# Nanobody variants against a Thermomonosporaceae HEAT repeat protein

The target was a HEAT repeat domain-containing protein from Thermomonosporaceae.

Target sequence: MPEPRFARALERMRSQDPAEREKGFDFLREHADSYVDDLITAFTQEPDPDFRCLLLELIAEARDPRALPVLTRHLDTPDPDDPLQFWAVRGLEMLDTPEAHRALTQARAQGLIL

Starting nanobody, numbered sequentially and not by an antibody scheme: QVQLVESGGGLVQAGGSLRLSCAASGRTANIGGMGWYRQAPGKQRELVAAISKLNYINYGDFVKGRFTISRGNAKNTVYLQMNSLSVEDTAVYYCAAAYGASRVGSLGDPDAYDYWGQGTQVTVSS

A model of the two together, with the target as the first chain:
């Protein structure tokens, strides 16, 4: 169940007003470690590619091991310029755990990333 | 690797206008924040204008409504419209870009940027 402050911040990120979008994003970035499960759920359900990219950036900023599966899943893409792959790689680098490093090494060995 | 190329600089009389352009090339898909800085002889590099990934805009205090930053349709180009120019605006103007995050305060910090252009000279004559 999404926490009300999470839901409000997410709604602000969809505003037509850039200042409101920035407030929503900044709140979630500052508190990302508190909303990891909510962020992953929202990302999984989000159909818009640009909004998915914002959510995955926030998931990466959380630096929480719970993100490992979703980040790893987005290492495999047919598009070399996929913005989701960028955040998958950066998020695994920021996690900086042995498991995250193994995921990056395996993806490089498979030719999925450089 | 991203490369930034500025254009539109030159010589202009006081009271005149110029429009600067900056085009990013290379791996640009996650360029989010872009901005303009300037450096005059004997002065420190200072923020002119920055625009976040979410299109929130921050201007340097000296701008006072004279300049406008905008982003091109492809989101890898930014413009700086400079009106009511004075001799004090003479400087090298640099384009800068950062990956990702909407961090308006960080976009005012030159250390927040991942890439810098070579700069374009703006000279305002009286």
């Amino acid at each position: 169940m999404p926490e009300p402050r999470f839901a409000r911040a997410l709604e602000r990120m969809r505003s037509q007003d850039p200042a409101e979008r920035e407030k929503g994003f900044d709140f979630l970035r500052e508190h990302a470690d508190s909303y990891v499960d909510d962020l992953i759920t929202a990302f999984t359900q989000e159909p818009d590619p640009d909004f998915r990219c914002l959510l995955l950036e926030l998931i990466a900023e959380a630096r929480d091991p719970r993100a490992l599966p979703v980040l790893t899943r987005h290492l495999d893409t047919p598009d070399p310029d996929d913005p989701l792959q960028f955040w998958a790689v950066r998020g695994l680098e920021m996690l900086d755990t042995p498991e995250a490093h193994r995921a990056l090494t395996q993806a490089r060995a498979q030719g999925l990333i450089l | 690797q991203v490369q930034l190329v500025e254009s539109g600089g030159g010589l202009v009389q006081a009271g005149g206008s110029l429009r600067l352009s900056c085009a990013a090339s290379g791996r640009t898909a996650n360029i989010g924040g872009m901005g303009w800085y300037r450096q005059a002889p004997g002065k420190q590099r200072e923020l002119v204008a920055a625009i976040s990934k979410l299109n929130y805009i921050n201007y340097g205090d000296f701008v006072k409504g004279r300049f406008t930053i905008s982003r091109g349709n492809a989101k890898n180009t930014v413009y700086l419209q400079m009106n009511s120019l004075s001799v004090e605006d003479t400087a090298v103007y640099y384009c800068a870009a950062a990956y990702g995050a909407s961090r308006v305060g960080s976009l005012g910090d030159p250390d927040a940027y991942d890439y810098w252009g070579q700069g374009t000279q703006v000279t305002v004559s009286s």

All structures and outcomes described here were computed, not measured.

## Asn55 to Glu

The variant with Asn55 changed to Glu in CDR2 was predicted to perform better against the target than the starting design. Asn55 had only grazed the target's Pro18 and Arg21, whereas glutamate formed a salt bridge with Arg21. Its extra length and negative charge probably made the difference, and this variant became the incumbent.

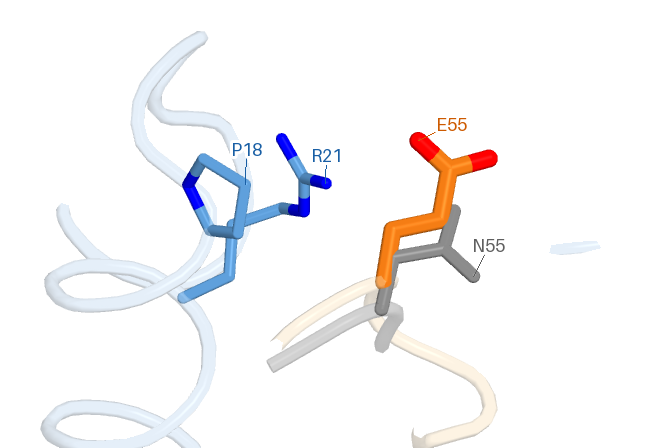
Asn55 to Glu, with the old side chain in gray, the new one in orange and the target's Pro18 and Arg21 in blue. These views use one predicted model apiece and draw its polar contacts as dashes; the description keeps to bonds found in a majority of the models.

## Tyr99 to Leu

With Tyr99 changed to Leu in CDR3, predicted affinity moved downward. Both side chains rested against the target's Phe86, but a branched aliphatic group may match that ring less well than a flat aromatic one does. The incumbent kept Tyr99.

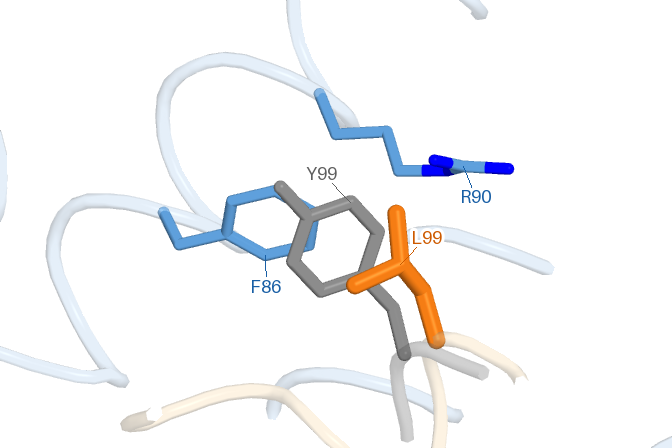
Tyr99 to Leu, shown with the target's Phe86 and Arg90.

## Leu54 to Ile

Following the edit of Leu54 to Ile in CDR2, the modelled complex was far less stable. The binder's Leu54 had nestled against the target's Arg21, Glu22, Phe25 and Leu54, with a backbone hydrogen bond to Arg21. The variant could not be placed reliably, so its contacts are unknown. Isoleucine branches closer to the backbone, which may not suit this site, and leucine stayed.

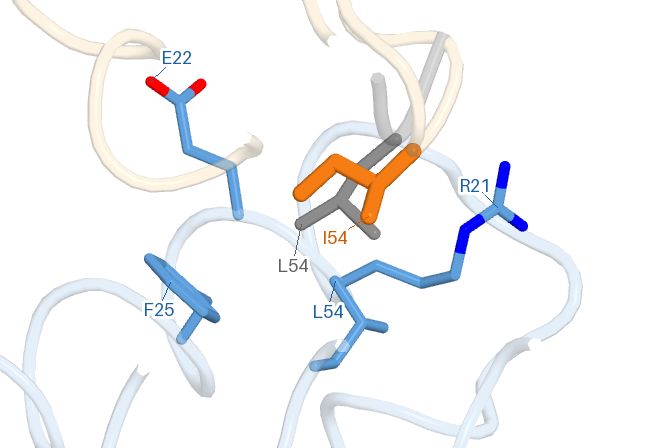
Binder Leu54 to Ile, shown with the target's Arg21, Glu22, Phe25 and Leu54.

## Tyr99 to Phe

With Tyr99 to Phe installed, the nanobody was predicted to be about equivalent to the incumbent. Phenylalanine kept the contact with the target's Phe86. Set beside the leucine result, this suggested that the ring mattered and the hydroxyl added little. The edit was not carried forward.

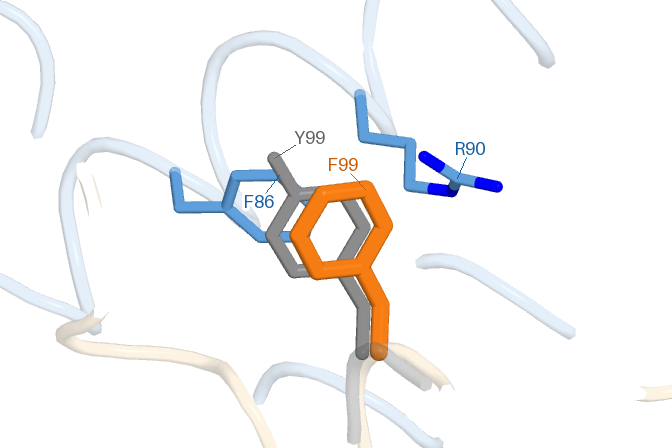
Tyr99 to Phe, shown with the target's Phe86 and Arg90.

## Tyr56 to Thr

Tyr56 to Thr, in CDR2, was predicted to enhance affinity over the incumbent. Tyrosine had lain across the target's helical residues Pro18, Ala19 and Glu22. Threonine gave up Ala19, kept the other two and hydrogen-bonded to Glu22, while the binder's Ser52 lost its own hydrogen bond to that residue. A short hydroxyl side chain at 56 may have been the better-placed partner for the carboxylate. Thr56 joined Glu55 in the incumbent.

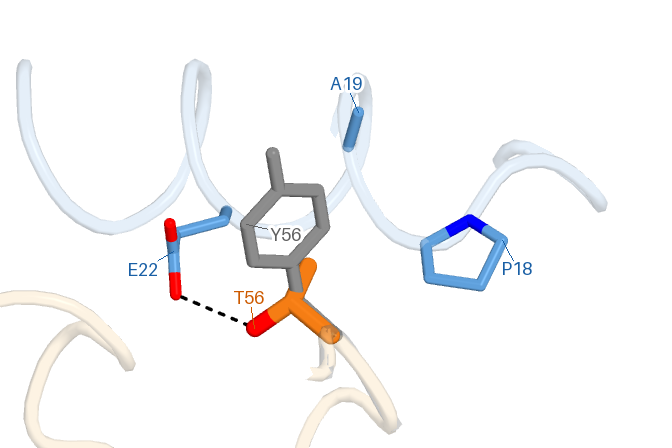
Tyr56 to Thr, shown with the target's Pro18, Ala19 and Glu22.

## Ser52 to Tyr

When introduced into CDR2, Ser52 to Tyr severely impaired predicted binding. Serine by now made only slight contact with the target's Glu22, and the tyrosine variant yielded no dependable model of the complex. There may have been no room for a large ring here. Ser52 was retained.

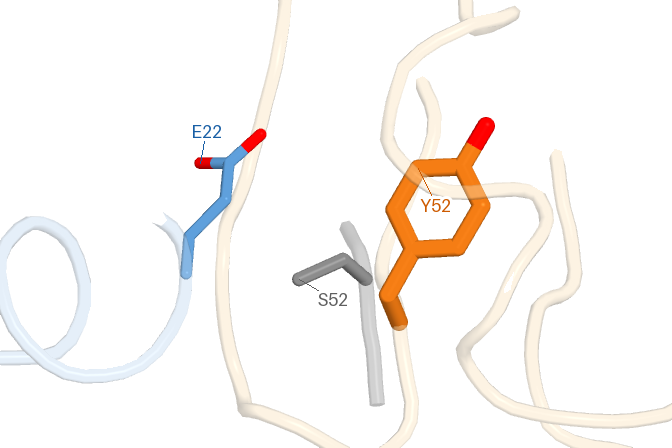
Ser52 to Tyr, shown with the target's Glu22.

## Tyr99 to Glu

The Tyr99 to Glu variant performed worse than the incumbent in the predictions. Glutamate still touched the target's Phe86 and added a salt bridge with its Arg90. The new charge pair apparently did not make up for the missing aromatic ring, and the edit was dropped.

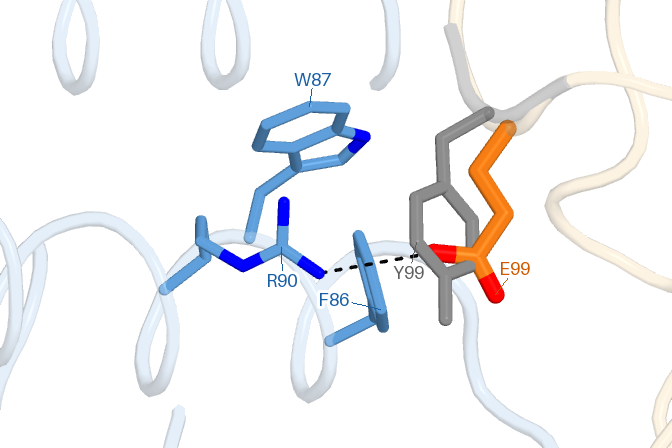
Tyr99 to Glu, shown with the target's Phe86, Trp87 and Arg90.

## Arg27 to Asn

Under Arg27 to Asn, in CDR1, computed affinity fell. Arginine had hydrogen-bonded to the backbone of the target's Pro80, while asparagine merely brushed the neighbouring loop residue Asp81. The shorter, neutral side chain probably lacked the reach to engage this loop. Arg27 stayed.

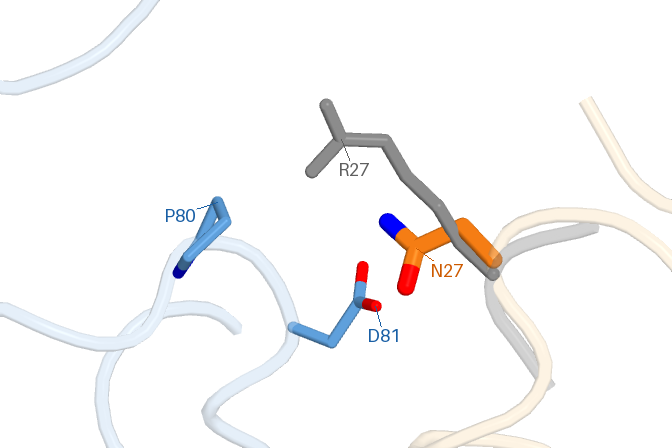
Arg27 to Asn, shown with the target's Pro80 and Asp81.

## Tyr99 to Met

After Tyr99 to Met, the complex was predicted to be less stable. Methionine maintained contact with the target's Phe86, but a flexible chain seemed a poor substitute for a ring. The binder's Arg103 also came close to the like-charged target residue Arg29, which may have added to the cost. The incumbent was unchanged.

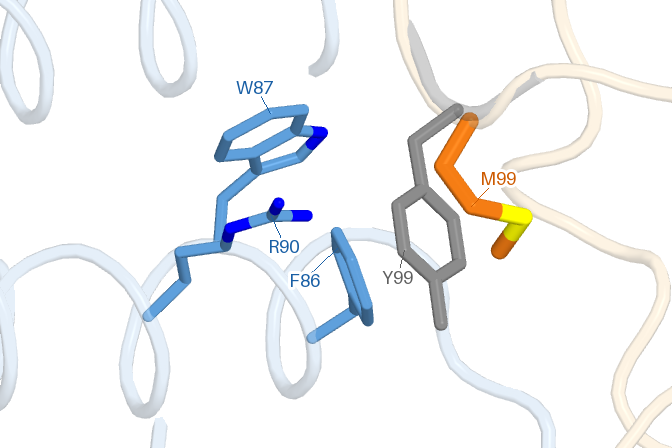
Tyr99 to Met, shown with the target's Phe86, Trp87 and Arg90.

## Leu54 to Val

With Leu54 to Val in place, the nanobody was predicted to be a far inferior binder. Leucine had fitted against the target's Arg21, Glu22, Phe25 and Leu54, but no trustworthy binding arrangement emerged for valine. It is shorter than leucine and shares isoleucine's early branch, so shape again appeared to matter beyond hydrophobicity. The edit was set aside.

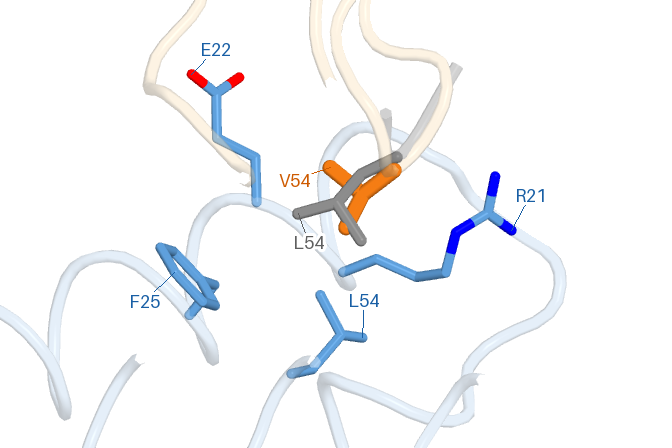
Binder Leu54 to Val, shown with the target's Arg21, Glu22, Phe25 and Leu54.

## Ser102 to Lys

Ser102 to Lys, in CDR3, was predicted to raise affinity relative to the incumbent. Both residues made only glancing contact with the target's Glu22 and Arg29, so the local contacts did not explain the gain. Over in CDR1, the binder's Ala29 acquired a backbone hydrogen bond to the target's Asp81, possibly reflecting a small shift in how the nanobody sat. Lys102 was carried forward with Glu55 and Thr56.

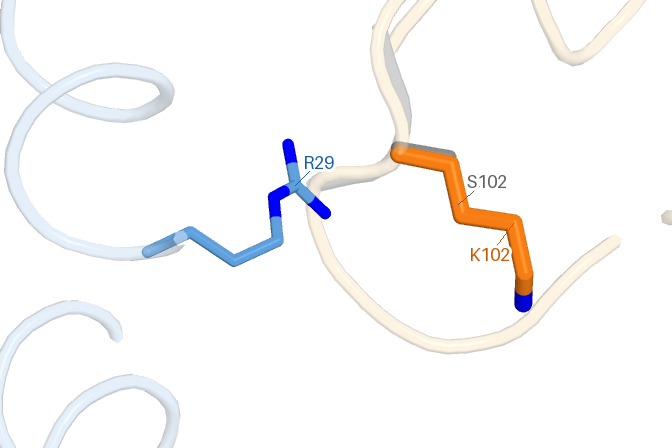
Ser102 to Lys, shown with the target's Arg29.

## Leu54 to Val alongside Lys102

Introduced into the incumbent that now carried Lys102, Leu54 to Val greatly weakened predicted binding. Leucine had held the same contacts as before, and the valine variant again could not be positioned with confidence. The CDR3 edit had apparently not relaxed the need for leucine, which was kept.

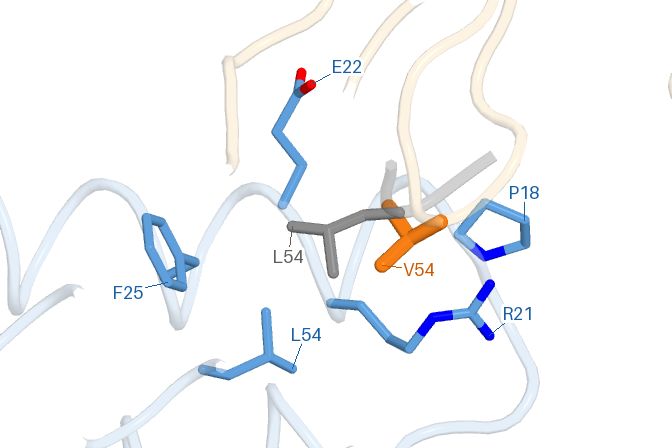
Binder Leu54 to Val, laid onto the earlier design's pose, with the target's Pro18, Arg21, Glu22, Phe25 and Leu54.

## Lys102 to Gly

The Lys102 to Gly variant was predicted to perform far worse than the incumbent. Glycine skimmed the target's Glu22 and Arg29 as lysine had, but the adjacent binder residue Ala101 lost its backbone hydrogen bond to Arg29. Glycine allows more backbone freedom than serine or lysine and may have loosened this part of CDR3. Lys102 remained.

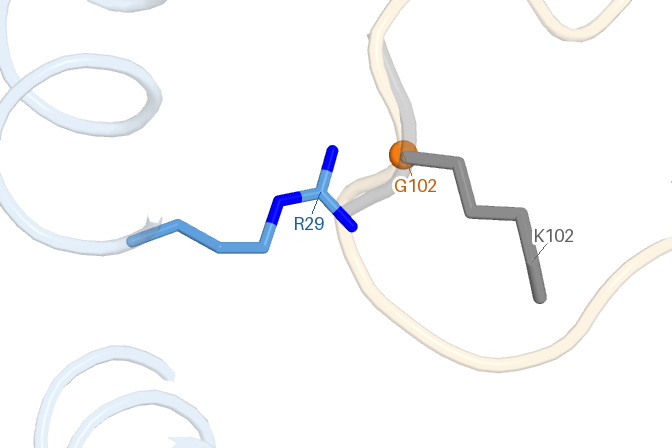
Lys102 to Gly, shown with the target's Arg29.

## Lys53 to Gly

With Lys53 changed to Gly in CDR2, modelled affinity declined. Lysine had leaned on the target's Leu54, whereas glycine made no consistent contact. The hydrogen bond from binder Asn30 to target Trp87 also disappeared, as did the backbone hydrogen bond between binder Ala101 and target Arg29. Removing the side chain may therefore have unsettled the other loops too. The incumbent kept Lys53.

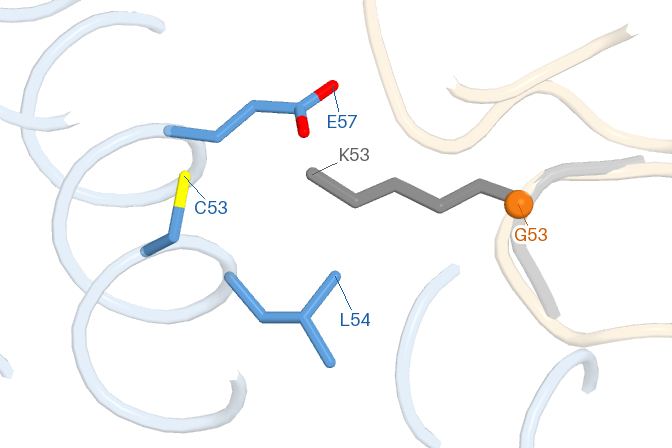
Lys53 to Gly, shown with the target's Cys53, Leu54 and Glu57.

## Leu54 to Tyr

Following Leu54 to Tyr, the computed complex was much less stable. No reliable placement was found to compare with leucine's fit against the target's Arg21, Glu22, Phe25 and Leu54. Together with isoleucine and valine, this larger, more polar replacement pointed to a site matched closely to leucine's shape. The edit was not kept.

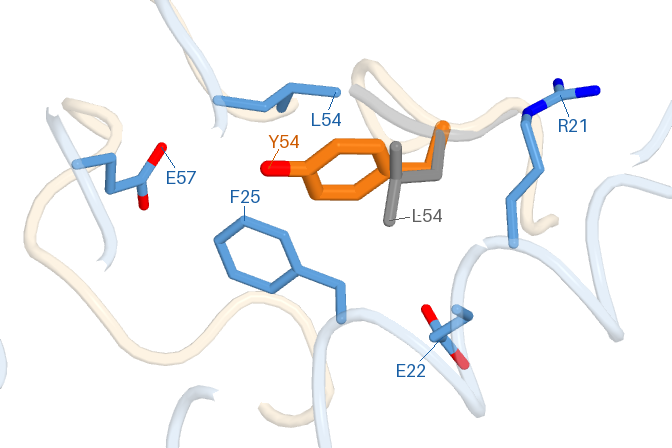
Binder Leu54 to Tyr, laid onto the earlier design's pose, with the target's Arg21, Glu22, Phe25, Leu54 and Glu57.

## Asn30 to Gly

With Asn30 to Gly installed in CDR1, the nanobody was predicted to be a superior binder. Asparagine had sat against the target's Pro83 and Phe86 and hydrogen-bonded to Trp87. Glycine scarcely reached Phe86 and Trp87, and the binder's Arg27 lost its hydrogen bond to the target's Pro80 backbone. These losses did not account for the improvement, although glycine may have relieved crowding or backbone strain. Gly30 entered the incumbent.

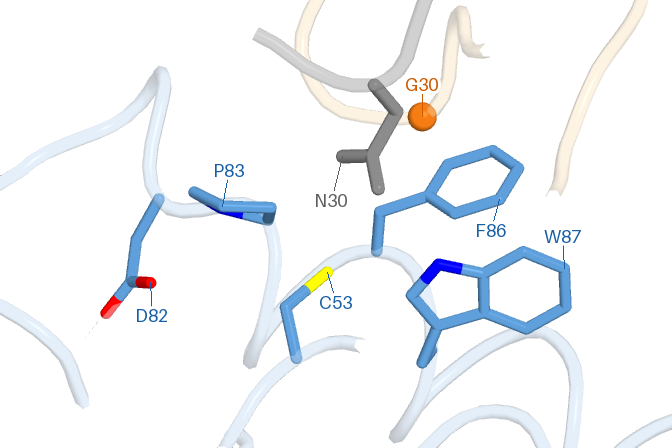
Asn30 to Gly, shown with the target's Cys53, Asp82, Pro83, Phe86 and Trp87.

## Lys53 to Asp

Compared with the incumbent, Lys53 to Asp was predicted to reduce affinity sharply. Lysine's packing against the target's Leu54 dwindled to a marginal touch with aspartate. The edit also put a negative charge in the vicinity of the target's Glu57, which had paired with Lys53 in the starting design. Repulsion could explain why aspartate was a larger setback than glycine, though the contacts did not show it directly. Lys53 stayed.

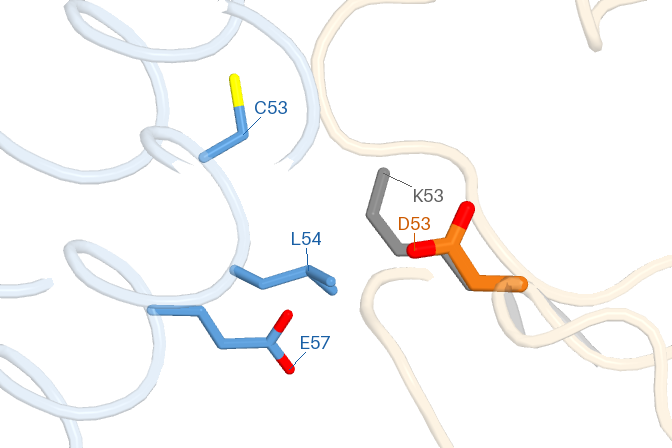
Lys53 to Asp, shown with the target's Cys53, Leu54 and Glu57.

## Ala101 to Glu

When introduced into CDR3, Ala101 to Glu impaired predicted binding. Glutamate preserved alanine's contact with the target's Phe25 and its backbone hydrogen bonds to Arg29 and Glu57, but brought a negative charge close to the target's Glu22. The binder's Leu54 and Arg103 both lost their packing against Glu22, and its Glu55 came away from the target's Pro18. Repulsion and looser packing probably outweighed a regained salt bridge between binder Lys53 and target Glu57. Ala101 was retained.

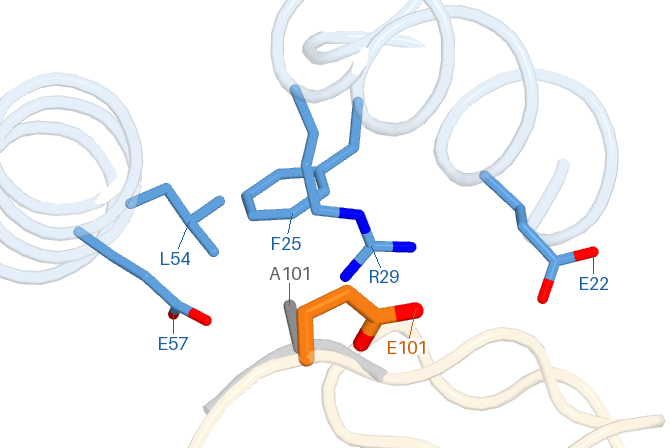
Ala101 to Glu, shown with the target's Glu22, Phe25, Arg29, Leu54 and Glu57.

## The final incumbent

The best design combined Asn30 to Gly, Asn55 to Glu, Tyr56 to Thr and Ser102 to Lys. It was predicted to bind far better than the starting design, and its interface was modelled with confidence.

Final sequence: QVQLVESGGGLVQAGGSLRLSCAASGRTAGIGGMGWYRQAPGKQRELVAAISKLETINYGDFVKGRFTISRGNAKNTVYLQMNSLSVEDTAVYYCAAAYGAKRVGSLGDPDAYDYWGQGTQVTVSS

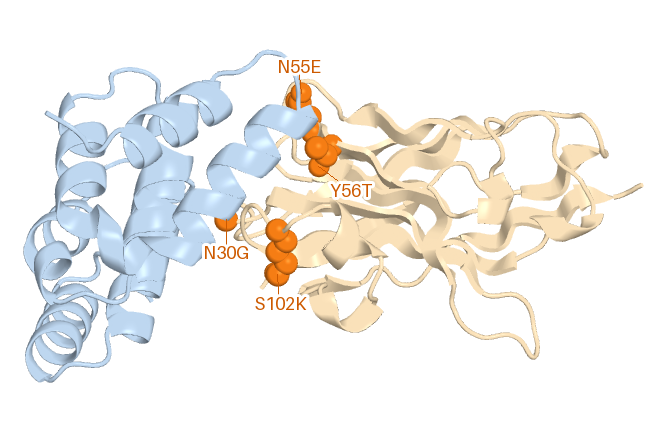
The whole final complex, with the target in pale blue, the binder in pale orange and the side chains that differ from the start as orange spheres.

## What this target wants from a binder

The predictions favored an interface anchored by CDR2. Leucine at binder position 54 fitted against the target's Arg21, Glu22, Phe25 and Leu54, and none of isoleucine, valine or tyrosine could replace it. Around it, the preferred residues were glutamate at 55 to pair with the target's Arg21, threonine at 56 to hydrogen-bond to its Glu22, a small serine at 52, and a long, positive lysine at 53 against the target's Leu54.

In CDR3, the models favored an aromatic ring at 99, either tyrosine or phenylalanine, against the target's Phe86. A small, neutral alanine at 101 met the target's Phe25 and made backbone hydrogen bonds to Arg29 and Glu57, and lysine was preferred at 102 despite little direct contact. In the final model, binder Arg103 formed a salt bridge with target Asp26 and binder Val104 a backbone hydrogen bond with target Glu22, though neither position was varied. In CDR1, arginine at 27 and glycine at 30 each ranked above asparagine.

The predictions argued against a bulky ring at 52, glycine at 53 or 102, non-aromatic side chains at 99, and acidic ones at 53 or 101. They favored an added salt bridge where the existing packing survived, as at 55, but not where it came at the price of an aromatic ring or alongside a like-charge contact.